The target is a DUF1415 domain-containing protein from a Cellvibrionales bacterium.

Target sequence: MIDPEKITLEVQQWLDEVVIGLGLCPFAQQSVANGLHHIAVLDVQSINAMLEALRIECARLAEADPKRLETSLLILPHWFDDFLDFNDFMSMANDLLAGNDWSGQFQLASFHPKYQFLGAEPEAASNLTNCSPYPIIHILREDSVTWAVKNHPDVEAIPERNMAVMEALSADQIAHLFPFR

Starting minibinder sequence: GRKLSAEEVKLFLELLRFFQKFFPFLQRNYQRGKFRDDDDDEDGEFLEELFEAYRRMEQLLSALIFFSDGR

Every structure and effect here is computed rather than measured, with each outcome resting on how a structure prediction model rates the interface.

What happens when the binder takes L4Y and I65Q together? Predicted affinity rises, and this mutant becomes the best design so far. Both positions lie in binder loops. Tyr4 keeps the leucine's contact with target Val149 and adds a hydrogen bond to Glu156. Gln65 sits against target Phe111, His138 and Leu140 as the isoleucine did, but also reaches Ala109 and hydrogen-bonds to His138. Each substitution adds a polar contact while preserving packing, so either could be responsible.

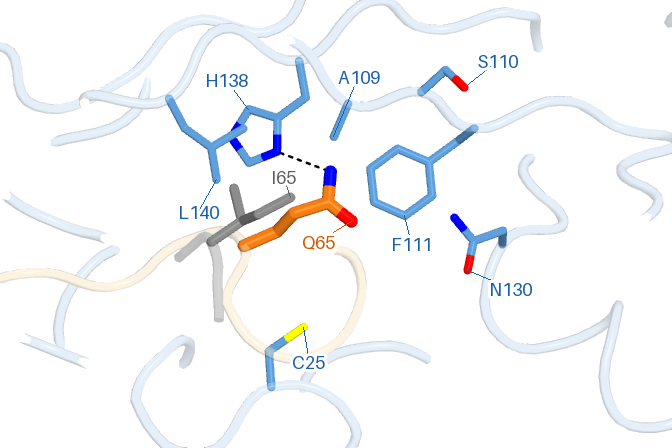
I65Q beside target Phe111, His138 and Leu140, with the old side chain in gray, the new one in orange and target residues in blue. Throughout, dashed lines are the polar contacts of just the one model drawn; some don't hold up in repeat predictions, and the text doesn't count them.

Does S68Y, in the binder's C-terminal loop, make a difference? Predicted affinity stays about level, so Ser68 remains. The serine touches target Ser31, while the tyrosine also reaches Gln30 and Leu36 and makes a backbone hydrogen bond to Ser31. Covering more of the target does not automatically improve a design.

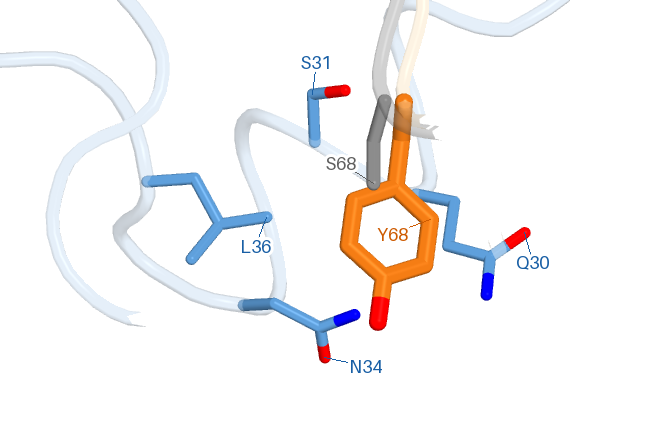
S68Y near target Gln30, Ser31 and Leu36.

How about trimming a binder loop lysine with K34A? The calculation is indifferent, and the substitution is dropped. Neither lysine nor alanine makes a lasting contact with the target, which fits the lack of effect.

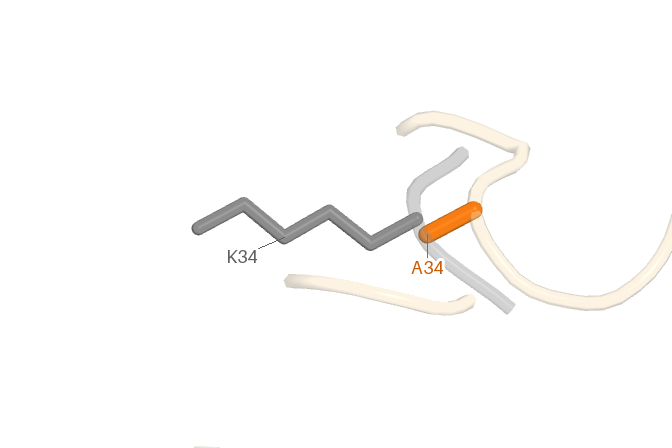
K34A, with no target residue near enough to draw.

What do G1A, Y4F and F66N do in combination? The modelled interaction gets weaker, and none is kept. In the binder's C-terminal loop, Phe66 nestles among target Leu15, Val19, Ala28, Leu73, Phe111 and His138, whereas the small, polar asparagine only grazes this area. Emptying a largely hydrophobic pocket is a likely cost. However, binder Phe4 also loses the hydrogen bond to target Glu156, and binder Ala1 settles against target Asp154, so the effects cannot be separated.

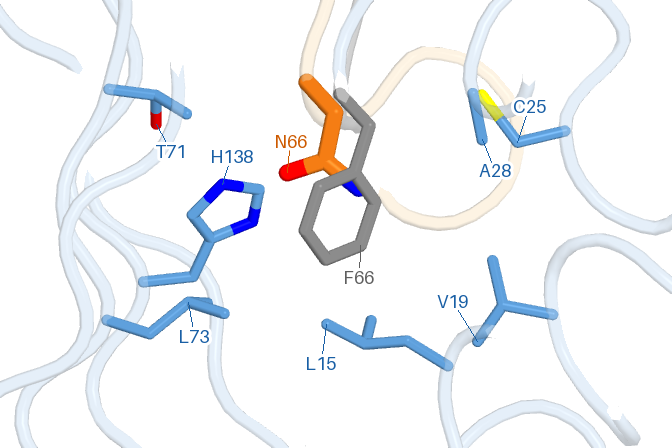
F66N among target Leu15, Val19, Ala28, Leu73 and His138.

How does the binder's first helix respond to K10F and R17L? This mutant is less likely to bind, by the model, and is set aside. Arg17 hydrogen-bonds to target Gln107 and the backbone of Ser103. A leucine side chain can do neither, and it rests against target Asn94 instead. Binder position 10 hardly engages the target as lysine or phenylalanine, making the lost arginine bonds the more plausible cause.

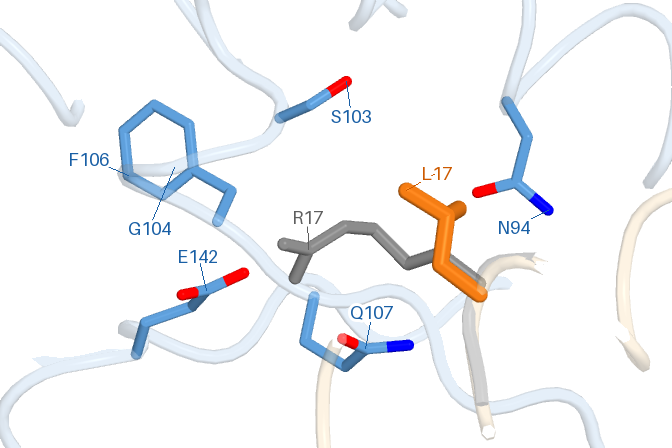
R17L with target Asn94, Ser103 and Gln107.

Does adding a negative charge near the binder's C-terminus with G70E matter? Predicted affinity is essentially unchanged, and Gly70 stays. Neither residue holds a steady contact with the target, and the few contacts gained elsewhere bring no clear benefit.

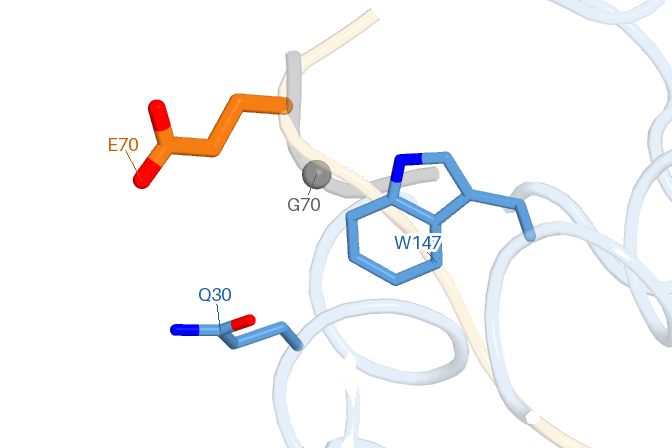
G70E with target Gln30 and Trp147.

What comes of combining V9G, P24A and D37P? Predicted affinity is higher, and all three carry forward. The direct contacts do not explain this. Binder Val9 leans on target Thr146 and Val149, and binder Pro24 on target Asn87 and Asp88, but their replacements only brush those residues. Loop position 37 stays off the interface.

Nearby, though, binder Gln20 gains hydrogen bonds to target Ser91 and the backbone of Asn87. Removing a proline may let the first helix settle differently, although no mutant tests P24A alone.

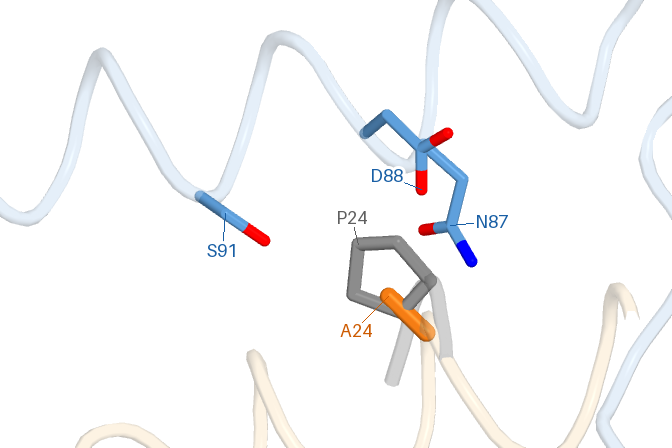
P24A facing target Asn87, Asp88 and Ser91.

And if the C-terminal loop takes F67A and D69S? The calculation favors the pair, which joins the best design so far. Binder Phe67 contacts target Pro26, Phe27, Trp147 and Ala148, while Ala67 touches Phe27 and Ser144. Binder position 69 lies against target Trp147 either way. In the binder's second helix, Ser62 and Leu64 gain contacts with target Phe111 and Phe27, respectively, and Glu58 gains a hydrogen bond to target Tyr115. Perhaps a less bulky loop lets that helix seat better, though removing the aspartate's charge could also contribute.

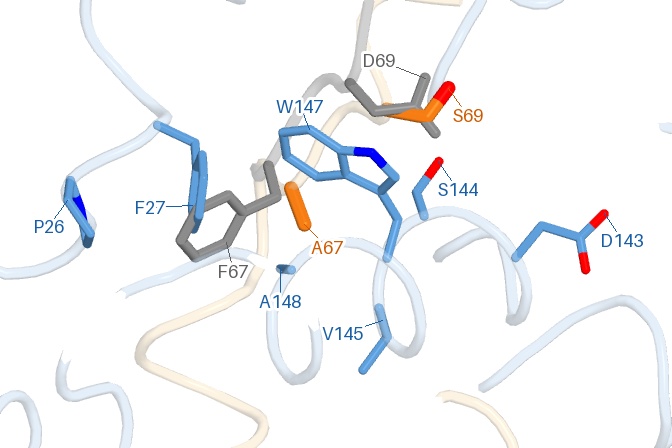
F67A and D69S near target Phe27, Ser144 and Trp147.

What about K10N and Q59Y, one in each binder helix? Predicted affinity falls, so both are discarded. Tyr59 retains the glutamine's contacts with target Phe117 and Met163 and adds Ser126 and Pro159. Binder Asn10, like the lysine, only skims the target. The contacts offer no clear reason for the decline.

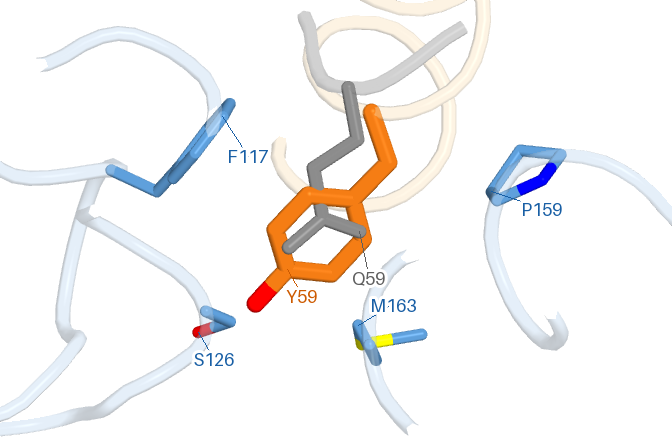
Q59Y among target Phe117, Ser126, Pro159 and Met163.

What does a single added hydroxyl, F66Y, do? The modelled interaction weakens, and Phe66 is retained. The tyrosine still occupies the pocket around target Leu15, Val19 and Ala28, but loses touch with Phe27, His37, Thr71 and Leu73. Because this substitution comes alone, the effect belongs to binder position 66. The pocket probably accommodates a polar group poorly, which also fits the earlier mutant containing F66N.

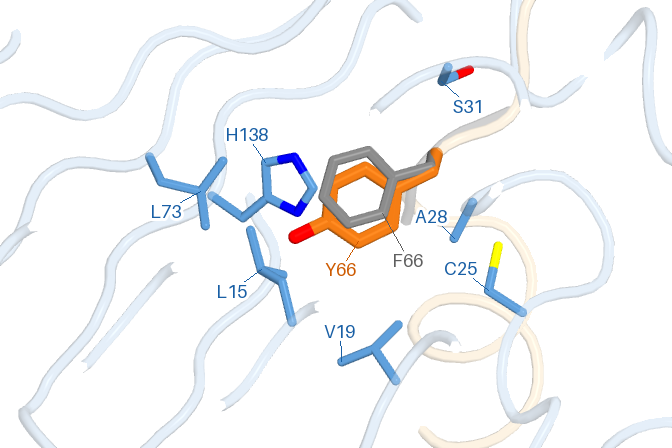
F66Y surrounded by target Leu15, Val19, Ala28 and Leu73.

How do A63E and L64F, neighbors on the second helix, fare? Predicted affinity falls sharply, and neither survives. Binder Ala63 touches only target Ile158, whereas glutamate extends to Pro159 and hydrogen-bonds to Asn162. Binder Phe64 keeps the leucine's contacts with target Phe27 and Val155 while spreading to Ala148, Val149, His152 and Ile158. Meanwhile, binder Ser62 and Phe66 lose contacts with target Phe111 and Phe27, respectively. The added bulk may disturb a closely fitted helix, and partly burying a charge could add to the cost.

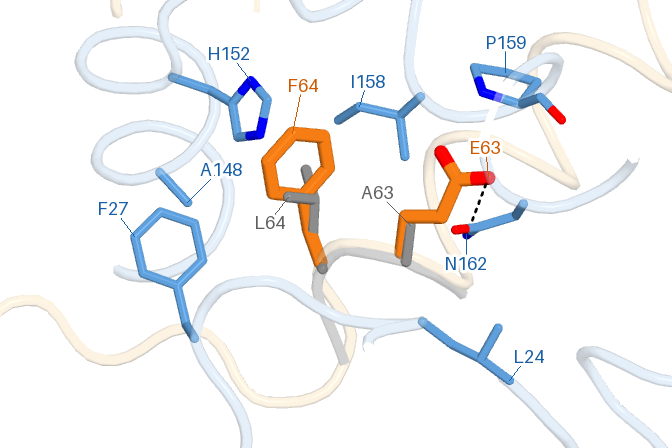
A63E and L64F with target Phe27, His152, Ile158 and Asn162.

What if position 63 takes a positive charge, with A63R accompanied by Y30I? This mutant is strongly disfavored by the calculation and is dropped. Binder Arg63 reaches beyond target Ile158 to Leu24 and Asn162 and bonds to the backbone of Thr129, while binder Phe66 loses contact with target Val19. In the binder's first helix, Ile30 gives up the tyrosine's contact with target Gly119. Poor results with either charge suggest a size limit at position 63, though both mutants carry a second substitution.

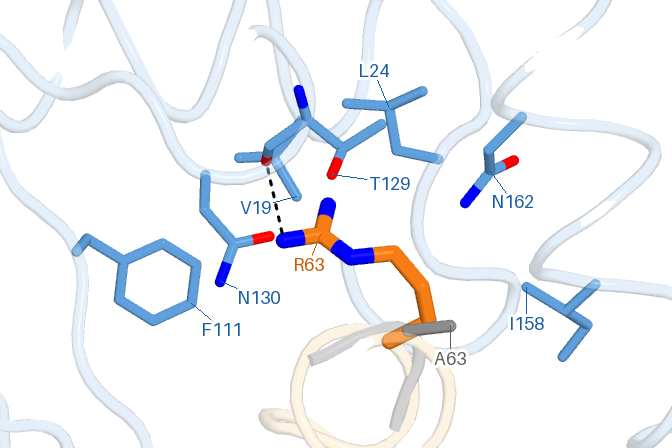
A63R among target Leu24, Thr129, Ile158 and Asn162.

Do the charge-preserving substitutions K3R and E58D shift anything? The model finds binding about as likely as before, so neither is adopted. Binder Arg3 trades the lysine's contact with target Pro153 for a hydrogen bond to the backbone of Asn151. Binder Asp58, although shorter than glutamate, preserves both the bond to target Tyr115 and the contact with Phe117.

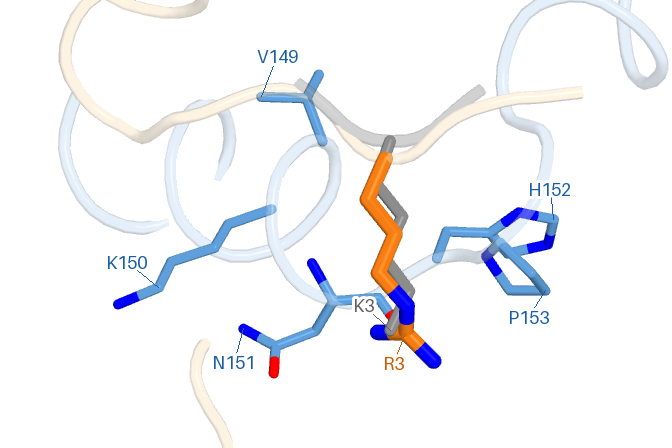
K3R alongside target Lys150, Asn151 and Pro153.

What follows when K34R and L61I accompany Q65I, a return to the starting residue? Predicted affinity is much lower, and the best design so far stands. Binder Ile65 keeps a backbone hydrogen bond to target His138 but cannot make the glutamine's side-chain bond. On the second helix, Ile61 retains the leucine's contacts with target Gln107, Leu140 and Val145 but loses Ala109. Binder position 34 remains out of contact. Isoleucine branches close to the backbone and may fit awkwardly at either site, but this mutant cannot show which matters more.

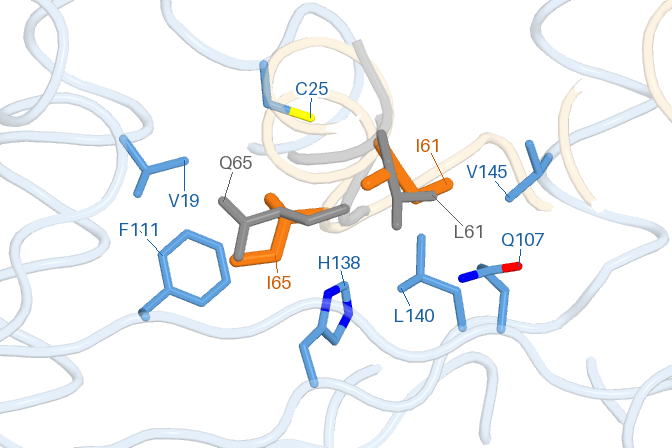
Q65I and L61I with target Gln107, Phe111, His138 and Leu140.

What does a proline in the first helix, F25P, bring? The modelled interaction gets stronger, and the substitution is kept. Binder Phe25 has no lasting target contact, and proline only grazes target Ser91, so the benefit is probably indirect. The backbone of binder Ala24 now hydrogen-bonds to target Asn87, while binder Gln27 gains a contact with target Phe83 and a bond to the backbone of Leu118. Proline may reshape this stretch to suit the target, even though binder Arg17 and Glu58 lose their bonds to target Gln107 and Tyr115.

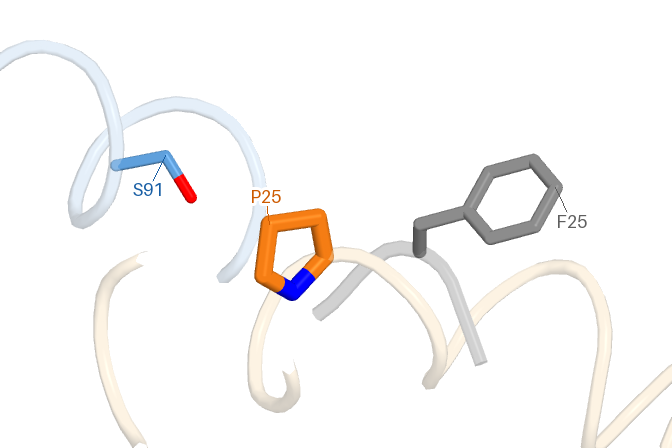
F25P near target Ser91.

How does K3R behave alone in this updated design? Predicted affinity holds steady, and Lys3 stays. The lysine rests against target Asn151, and arginine hydrogen-bonds to that residue's backbone. Either positive side chain seems acceptable in this binder loop.

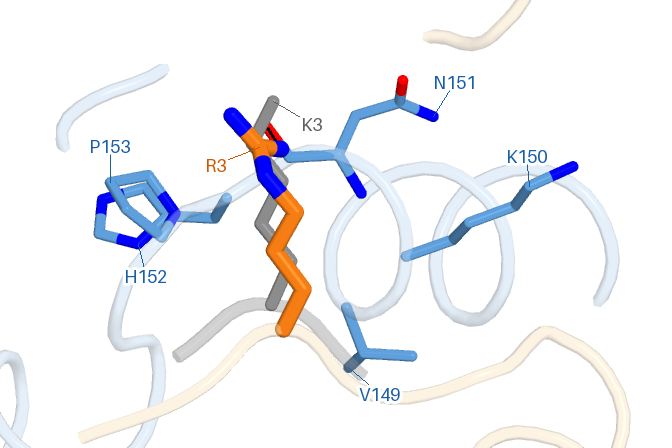
K3R next to target Asn151, His152 and Pro153.

What is the effect of a hydrophobic substitution, A63L, paired with S68T? By the model, the mutant is less likely to bind, and it is not retained. Binder Thr68 touches target Glu70 just as serine does. Binder Leu63 adds target Leu24, Pro159 and Asn162 to the alanine's contact with Ile158, but farther along the helix, binder Arg55 loses its packing against target Leu118 and Gly119. Acidic, basic and hydrophobic replacements for Ala63 have now all appeared in disfavored mutants, strengthening the inference that space is tight.

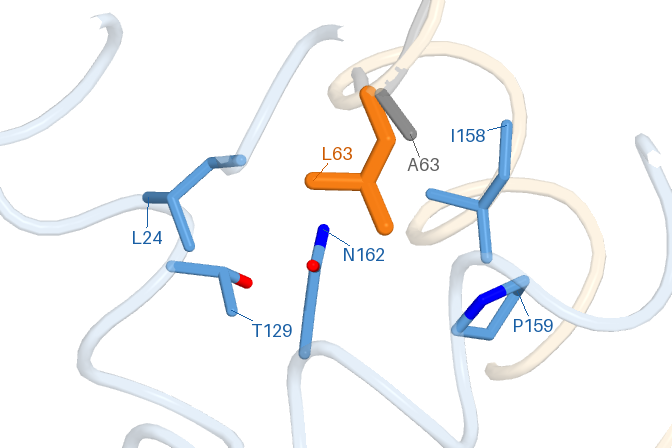
A63L among target Leu24, Ile158, Pro159 and Asn162.

What happens when Q65G removes a side chain entirely, together with F35L? The modelled interaction is about as strong as before, and neither substitution is taken up. Binder loop position 35 makes no steady contact in either form. Gly65 loses the glutamine's packing against target Phe111 and His138 and its side-chain hydrogen bond, yet keeps the backbone bond to His138. Glutamine's side chain therefore looks dispensable. If position 65 contributes to the earlier outcomes, avoiding isoleucine may matter more than having glutamine.

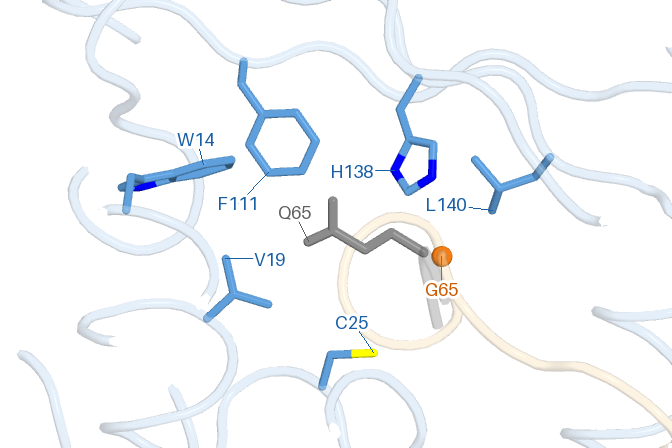
Q65G beside target Phe111, His138 and Leu140.

The best design overall carries L4Y, V9G, P24A, F25P, D37P, I65Q, F67A and D69S. Its predicted affinity is much higher than that of the starting design, and its interface is modelled with confidence.

Final sequence: GRKYSAEEGKLFLELLRFFQKFFAPLQRNYQRGKFRPDDDDEDGEFLEELFEAYRRMEQLLSALQFASSGR

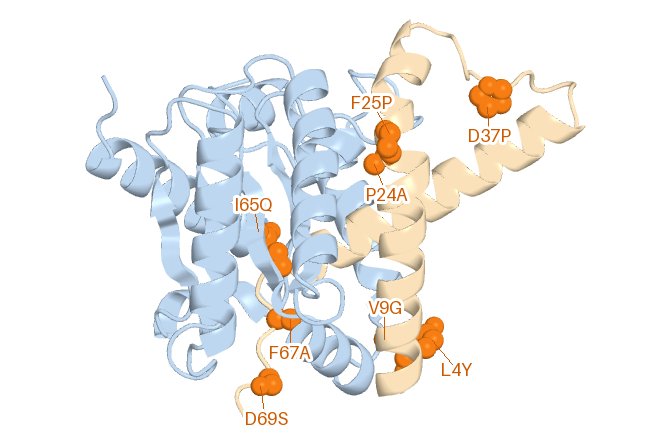
The final complex, with the target in pale blue, the binder in pale orange and side chains that differ from the start as orange spheres.

For this target, the predictions favor a close hydrophobic fit along the binder's second helix and the loop after it. The clearest preference is for phenylalanine at binder position 66, in the pocket lined by target Leu15, Val19, Ala28 and Leu73. Binder Leu61 and Leu64 supply neighboring packing, and position 63 appears to need a small residue against target Ile158. Position 65 bonds to target His138 through its backbone and accepts glutamine or glycine, while alanine at 67 and serine at 69 are favored as a pair.

Around that core, the favored design makes polar contacts: binder Tyr4 with target Glu156, binder Arg17 with target Ser103 and Glu142, and binder Gln20 with target Gln107. Binder Gln27 and Arg55 bond to the target backbone around Leu118, and binder Arg28 pairs with target Asp85 and Asp88, though these residues, like Gln20, are never varied. Proline at binder position 25 helps, apparently by positioning its neighbors.

The calculations argue against polar side chains at binder position 66 and, less certainly because the substitutions come in groups, against extra bulk at 59, 63 or 64, isoleucine at 61 or 65, and leucine at 17. The changes tried alone at 3, 34, 68 and 70 make little difference. Above all, the predictions discourage enlarging a side chain just to touch more of the target where the fit is already close.